# Mutations in a minibinder directed at an archaeal winged helix DNA-binding protein

The target was a winged helix DNA-binding protein from Methanomassiliicoccaceae archaeon DOK.

Target sequence: MSKTRIGDVLESANSVDILFYIHNHPGCRKSDIYQNVTRNAHTKEKIECLGKEGLIDMEQTSRPNAILLSLSEKGRTLTDLLLEAERILTQTHESE

Starting binder sequence: MSELEKLMEKYGVKSEFTRAALERLYEKGKEGLPDYNELLEIMVEVMKVVDGFSDKIAKDFIEDFKNLQ

This is the structural model for those sequences.
Amino acid sequence: MSKTRIGDVLESANSVDILFYIHNHPGCRKSDIYQNVTRNAHTKEKIECLGKEGLIDMEQTSRPNAILLSLSEKGRTLTDLLLEAERILTQTHESE
Amino acid sequence: MSELEKLMEKYGVKSEFTRAALERLYEKGKEGLPDYNELLEIMVEVMKVVDGFSDKIAKDFIEDFKNLQ
Repeated sequence: MSKTRIGDVLESANSVDILFYIHNHPGCRKSDIYQNVTRNAHTKEKIECLGKEGLIDMEQTSRPNAILLSLSEKGRTLTDLLLEAERILTQTHESE
Repeated sequence: MSELEKLMEKYGVKSEFTRAALERLYEKGKEGLPDYNELLEIMVEVMKVVDGFSDKIAKDFIEDFKNLQ
């Protein structure tokens, strides 16, 4: 279940929720996604897919060994669009 | 092969993100999703960013997408 309405509309939620978390926490660790967004088995696959499509950047560090996540320029643009869509979806209930 | 899949292949939509989003919007559009047209306009921009489509091609795709429904 997505934490956002746009996530429910577009897909099973994990990719959108991951993008939103990284947007709010640039440079977070890959492990932070598992702790703060979702722990399900698809999370690893979704992170890898986002990287493969050029939506997030992954930086391996060596002291300590960690994978840091940030949005690419493409990923920032996409995430801004998704945030606008979330605003639209949450606004429609005010038009009584 | 569904009509949506044929359309996506015709235009060369390859991103897993974009294809999944289009499939969801197709199903939600049949159900009468509020703000559907505004979401489609956002989807034009998503396809330009994620799939590298020009403005014209992305808009042409979305128009054809609407006509499937």

All structures were computer models, and all effects on binding were predicted from them rather than measured.

## Variant 1: p.Glu23Lys/p.Met47Leu

With p.Glu23Lys/p.Met47Leu, recognition of the target was predicted to improve over the starting binder, the initial template. Neither position, in binder helices 2 and 3 respectively, made lasting contact with the target before or after mutation. An indirect effect of charge or helix packing was possible, but the contacts did not explain the gain. This variant became the template.

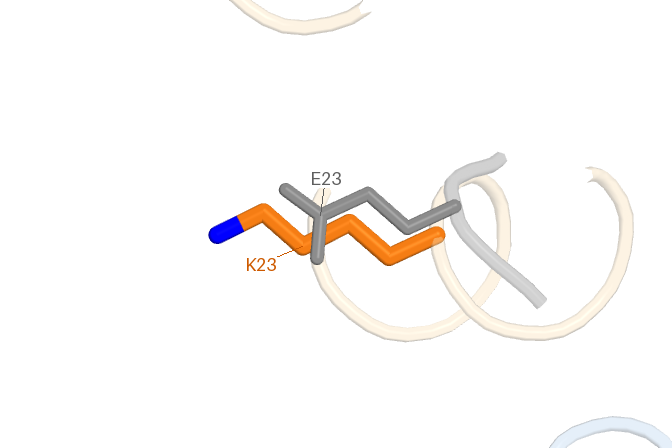
Close-up of p.Glu23Lys, with the old side chain gray and the new one orange; target residues, blue in other views, are too distant to appear. In every panel, a dashed line is a polar contact in that particular model; some don't hold up in repeat predictions, and the text doesn't count them.

## Variant 2: p.Leu33Glu/p.Glu38Asp

The modeled complex bearing p.Leu33Glu/p.Glu38Asp was likely about as tight as the template's. Loop residue 33 exchanged a nonpolar contact with target Val9 for a salt bridge to target Arg5, which binder Asp35 also engaged. The shorter Asp38 in helix 3 no longer reached target Ile88, and binder Phe17 lost target Leu82. The new charge pairs may have offset the lost packing. The template was retained.

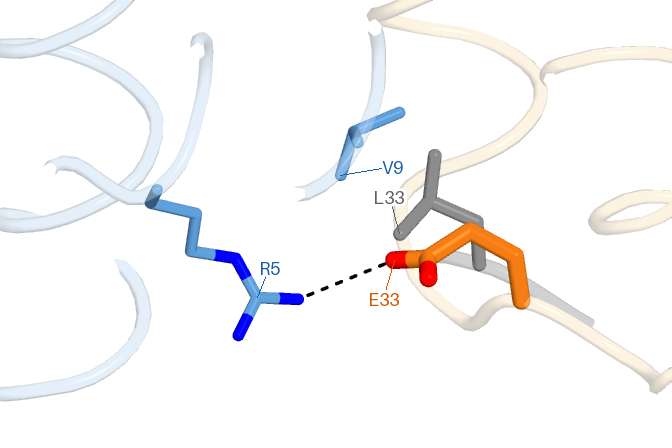
Close-up of p.Leu33Glu with target Arg5 and Val9.

## Variant 3: p.Phe17Trp/p.Val46Thr

Modeling suggested that p.Phe17Trp/p.Val46Thr left binding essentially unchanged. In helix 2, Trp17 preserved the phenylalanine's contacts with target Leu78 and Leu82 while trading target Ser15 and Val16 for Asn14 and Leu55. In helix 3, the more polar Thr46 kept target Leu78 but lost Leu81. The leucine-rich surface appeared to accommodate a larger aromatic ring, although the pair brought no net benefit and was not adopted.

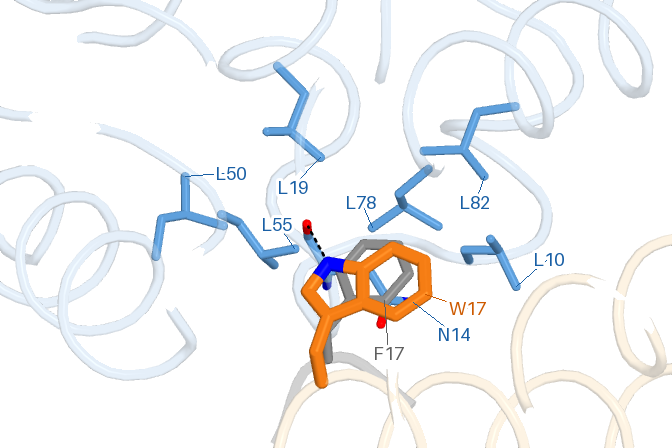
Close-up of p.Phe17Trp with target residues including Asn14, Leu55, Leu78 and Leu82.

## Variant 4: p.Ala20Gly/p.Tyr26Val

Introducing p.Ala20Gly/p.Tyr26Val was expected to improve recognition relative to the template. Both positions lay in binder helix 2. Ala20 had only grazed target Leu10 and Ser12, and Gly20 made no persistent contact; position 26 stayed off the interface with either residue. Smaller side chains may have let the helix settle differently, but no new contact accounted for the result. Both mutations were carried forward.

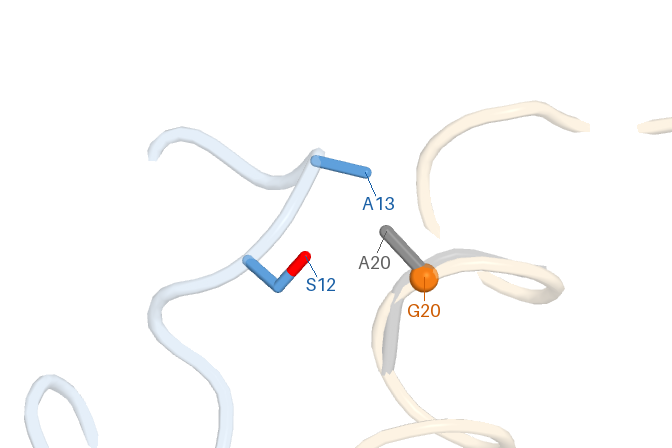
Close-up of p.Ala20Gly with target Ser12 and Ala13.

## Variant 5: p.Lys28Leu/p.Glu45Trp/p.Val49Ile

The complex formed with p.Lys28Leu/p.Glu45Trp/p.Val49Ile was predicted to be far looser than the template's. Leu28 in helix 2 still met target Val9, and Trp45 in helix 3 still met target Leu81. Ile49 kept target Thr77 but shifted from Lys74 to Leu78. Elsewhere, binder Phe17 lost target Leu82, and binder Asp35 and Glu38 lost target Ile88. Added bulk on helix 3 may have displaced the binder, though no single mutation could be blamed. The template was kept.

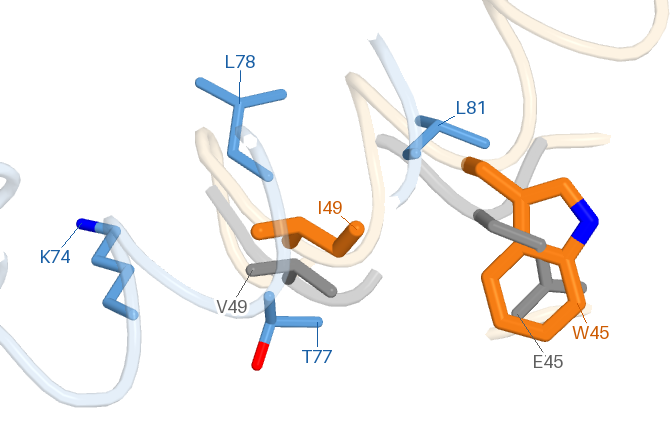
Close-up of p.Glu45Trp/p.Val49Ile with target Lys74, Thr77, Leu78 and Leu81.

## Variant 6: p.Val44Tyr/p.Phe65Met

The model indicated that p.Val44Tyr/p.Phe65Met did not appreciably alter binding. Neither position, in binder helices 3 and 4, engaged the target with its old or new side chain. Binder Ile42 gained target Ile88 while binder Val49 lost target Lys74, consistent with a minor rearrangement. The template stayed as it was.

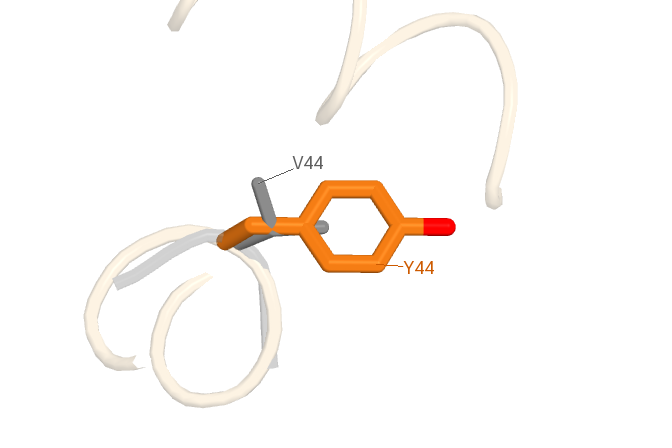
Close-up of p.Val44Tyr, with no target residue near enough to be drawn.

## Variant 7: p.Glu16Met/p.Phe17Leu

On introduction of p.Glu16Met/p.Phe17Leu, predicted recognition deteriorated sharply from that of the template. Binder Glu16, in helix 2, had rested against target Cys49 and formed a backbone hydrogen bond to target Glu53, despite their like charges. Met16 only brushed Glu53. Binder Phe17 had contacted target Val16, Leu78 and Leu82, whereas Leu17 had marginal contact with Ser12, Leu55 and Leu78. Weakening two adjacent anchors probably outweighed any relief of charge repulsion. The variant was discarded.

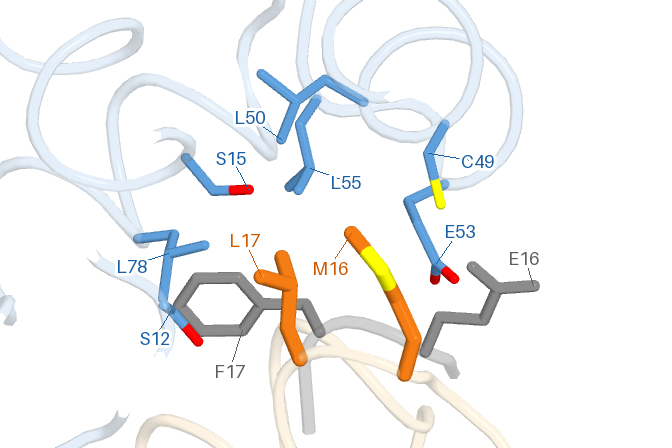
Close-up of p.Glu16Met/p.Phe17Leu with target residues including Cys49, Glu53, Leu55 and Leu78.

## Variant 8: p.Arg24Pro/p.Val44Tyr/p.Phe65Met

The binder bearing p.Arg24Pro/p.Val44Tyr/p.Phe65Met likely formed a tighter complex than the template, according to the model. In helix 2, Arg24 had hydrogen-bonded to the backbone of target Asp8 and Val9 and touched Leu10. Pro24 gave up those bonds and lay against target Leu10 and Glu11, while binder Lys28 gained a salt bridge to Glu11.

The other two mutations again made no contact and had been neutral on this template in variant 6, which pointed to p.Arg24Pro. Proline often disrupts helices, but its compact ring may have suited the spot where the target's helix gave way to a loop. All three mutations entered the template.

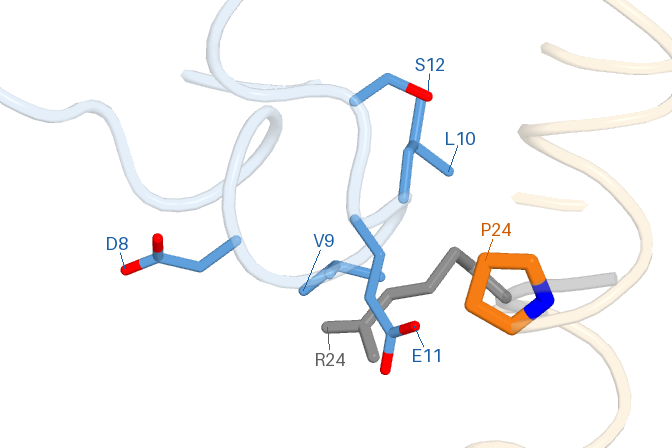
Close-up of p.Arg24Pro with target Asp8, Val9, Leu10, Glu11 and Ser12.

## Variant 9: p.Glu38Met/p.Ile57Lys

The modeled complex suggested that p.Glu38Met/p.Ile57Lys tightened binding relative to the template. In helix 3, Glu38 had reached only target Ile88, whereas Met38 spanned Ala85, Ile88 and Leu89. Binder Pro34 also gained target Val9 and Leu89, although some neighboring contacts lapsed and binder Glu27 approached the like-charged target Glu11. Position 57, in helix 4, remained outside the interface. A flexible, nonpolar methionine on a hydrophobic patch offered a plausible explanation, but it was not tested alone. This variant became the template.

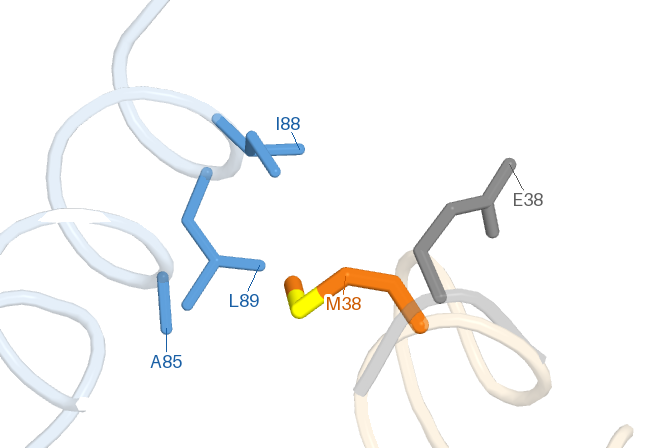
Close-up of p.Glu38Met with target Ala85, Ile88 and Leu89.

## Variant 10: p.Ala21Ile/p.Pro34Glu/p.Glu45Tyr

With p.Ala21Ile/p.Pro34Glu/p.Glu45Tyr, recognition was predicted to fall far below the template's. The variant could not be placed reliably on the target, so its contacts were unknown. In the template, Ala21 in helix 2 met target Leu10, loop residue Pro34 met Val9 and Leu89, and Glu45 in helix 3 met Leu81. Crowding at positions 21 or 45, or charge beside nonpolar residues at position 34, could have been responsible. None of the mutations was kept.

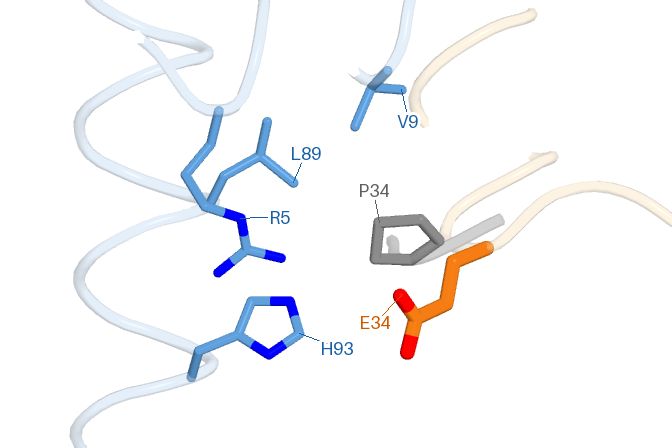
Close-up of p.Pro34Glu with target Arg5, Val9, Leu89 and His93.

## Variant 11: p.Glu16Val/p.Val49Trp/p.Val50Trp

The complex with p.Glu16Val/p.Val49Trp/p.Val50Trp was expected to be much looser than the template's. Again, no dependable binding arrangement emerged. In the template's helix 3, Val49 lay against target Lys74 and Thr77, and Val50 against Leu78. Two tryptophans may have been too large for this site, and replacing binder Glu16 also put its contacts with target Cys49 and Glu53 at risk. The template was retained.

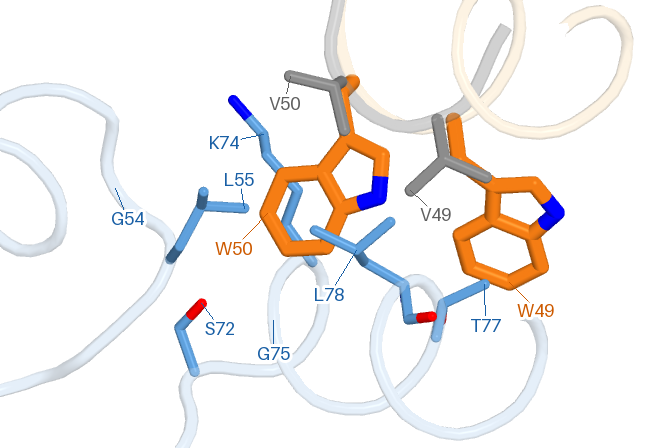
Close-up of p.Val49Trp/p.Val50Trp, laid onto the template's pose, with target residues including Leu55, Lys74, Thr77 and Leu78.

## Variant 12: p.Glu16Phe/p.Ala21Gln

Modeling suggested that p.Glu16Phe/p.Ala21Gln greatly loosened binding. Binder Phe16 kept target Cys49 and the backbone hydrogen bond to Glu53, and added Lys46. Binder Gln21 kept target Leu10 and gained a hydrogen bond to Ser12. However, binder Phe17 lost target Leu82, and binder Val46 lost target Leu78. The larger helix 2 residues may have gained local contacts at the expense of the central hydrophobic fit. The pair was not adopted.

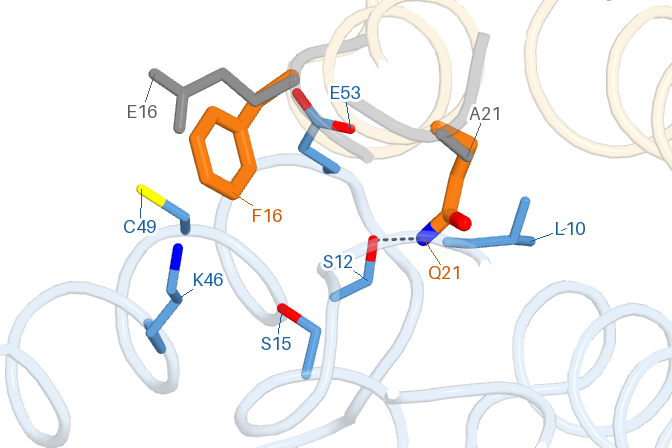
Close-up of p.Glu16Phe/p.Ala21Gln with target Leu10, Ser12, Ser15, Lys46, Cys49 and Glu53.

## Variant 13: p.Glu16Asn/p.Val46Tyr

Introducing p.Glu16Asn/p.Val46Tyr markedly worsened predicted recognition. The shorter binder Asn16 lost target Cys49 and the backbone hydrogen bond, remaining only faintly in touch with Glu53. Binder Tyr46 met target Leu78 as valine had, but binder Phe17 again lost target Leu82. Either the weakened attachment at position 16 or crowding by the tyrosine could have contributed. The template was unchanged.

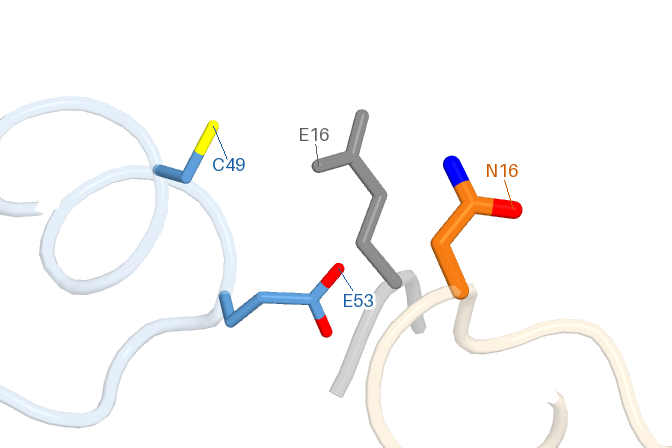
Close-up of p.Glu16Asn with target Cys49 and Glu53.

## Variant 14: p.Leu33Phe/p.Asp35Glu/p.Leu39Ile

The modeled complex bearing p.Leu33Phe/p.Asp35Glu/p.Leu39Ile was likely far looser than the template's. In the binder loop, Phe33 skimmed target Val9 as leucine had, and Glu35 kept target Leu89 while adding a salt bridge to Arg5. Ile39 in helix 3 retained target Val9. Meanwhile, binder Pro24 lost target Leu10 and binder Pro34 lost target Val9. The salt bridge apparently could not compensate, although these shifts only partly explained so large a decline. The variant was set aside.

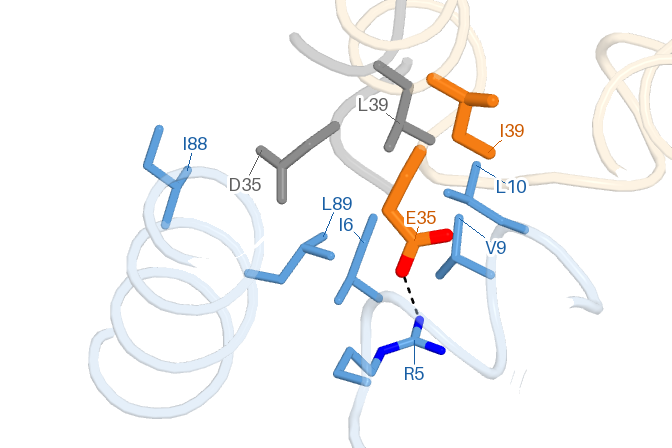
Close-up of p.Asp35Glu/p.Leu39Ile with target Arg5, Ile6, Val9, Leu10, Ile88 and Leu89.

## Variant 15: p.Val49Ile/p.Val50Phe

The model indicated that p.Val49Ile/p.Val50Phe substantially weakened binding. Binder Ile49 preserved the contacts with target Lys74 and Thr77, and binder Phe50 added target Leu55 to Leu78. Yet binder Ile42 lost target Leu81 and Ala85, and binder Phe17 lost target Leu82. Extra volume at this end of helix 3 may have levered it away from the target, in keeping with variants 5 and 11. The template was kept.

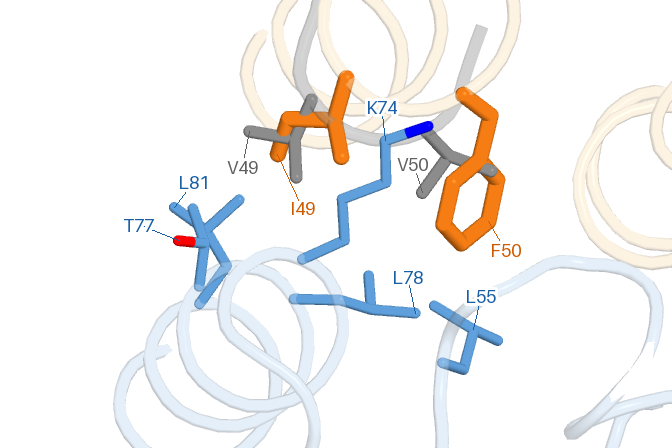
Close-up of p.Val49Ile/p.Val50Phe with target Leu55, Lys74, Thr77, Leu78 and Leu81.

## Variant 16: p.Phe17Leu/p.Leu25Val

With p.Phe17Leu/p.Leu25Val, recognition was expected to deteriorate relative to the template. Binder Phe17 had rested on target Ser15, Leu78 and Leu82; Leu17 lost Leu82 and only grazed Ser15, Glu53 and Leu78. Binder Val46 also lost target Leu78. Position 25, in helix 2, had marginal contact with target Leu10 either way. As in variant 7, leucine seemed too small to fill the aromatic ring's site. Neither mutation was retained.

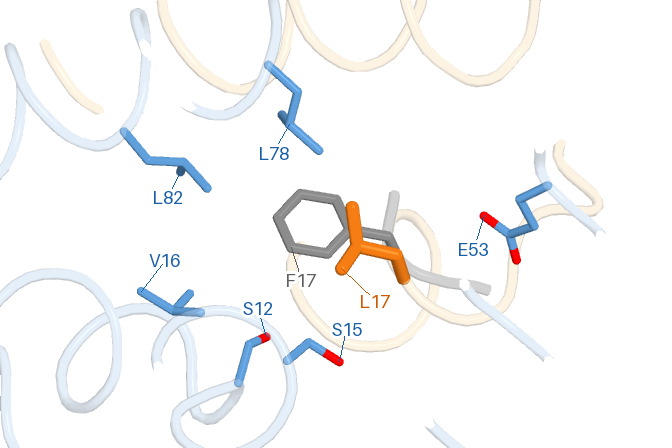
Close-up of p.Phe17Leu with target Ser12, Ser15, Val16, Glu53, Leu78 and Leu82.

## Final design and interface preferences

The best design overall was variant 9, which had a confidently modeled interface and was predicted to bind far better than the starting binder. It carried p.Ala20Gly/p.Glu23Lys/p.Arg24Pro/p.Tyr26Val/p.Glu38Met/p.Val44Tyr/p.Met47Leu/p.Ile57Lys/p.Phe65Met.

Final binder sequence: MSELEKLMEKYGVKSEFTRGALKPLVEKGKEGLPDYNMLLEIMYEVLKVVDGFSDKKAKDFIEDMKNLQ

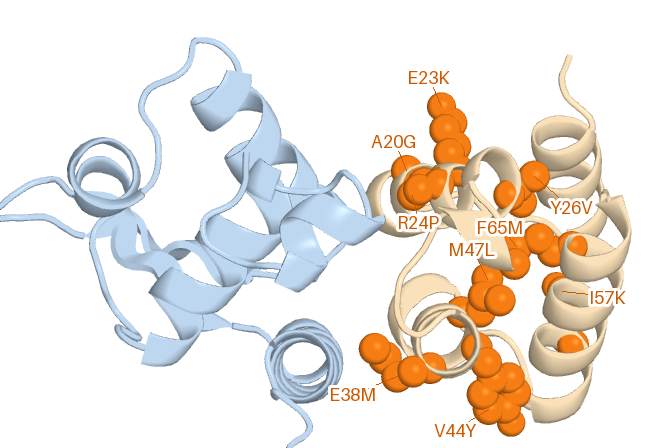
The final complex, with the target pale blue, the binder pale orange and side chains differing from the start shown as orange spheres.

The predictions favored close, mostly nonpolar coverage of the target helix running from Lys74 to Leu89. Target Leu78 and Leu82 were best served by an aromatic residue at binder position 17, and target Ala85, Ile88 and Leu89 by a flexible hydrophobe such as Met38. Binder Ile42, Glu45, Val46, Val49 and Val50 covered the rest without needing more bulk.

Around target Val9, Leu10 and Glu11, the models favored compact binder residues (Ala21, Pro24 and Pro34), supported by Leu39 and the Lys28 salt bridge. At target Glu53, they favored keeping the hydrogen bonds from binder Ser15 and the Glu16 backbone. Every variant replacing Glu16 fared far worse, although each carried other mutations.

With the same caveat, the predictions argued against leucine at binder position 17 and larger side chains at positions 21, 45, 49 and 50. Salt bridges to target Arg5 and other added peripheral contacts brought no predicted advantage when hydrophobic packing was lost elsewhere.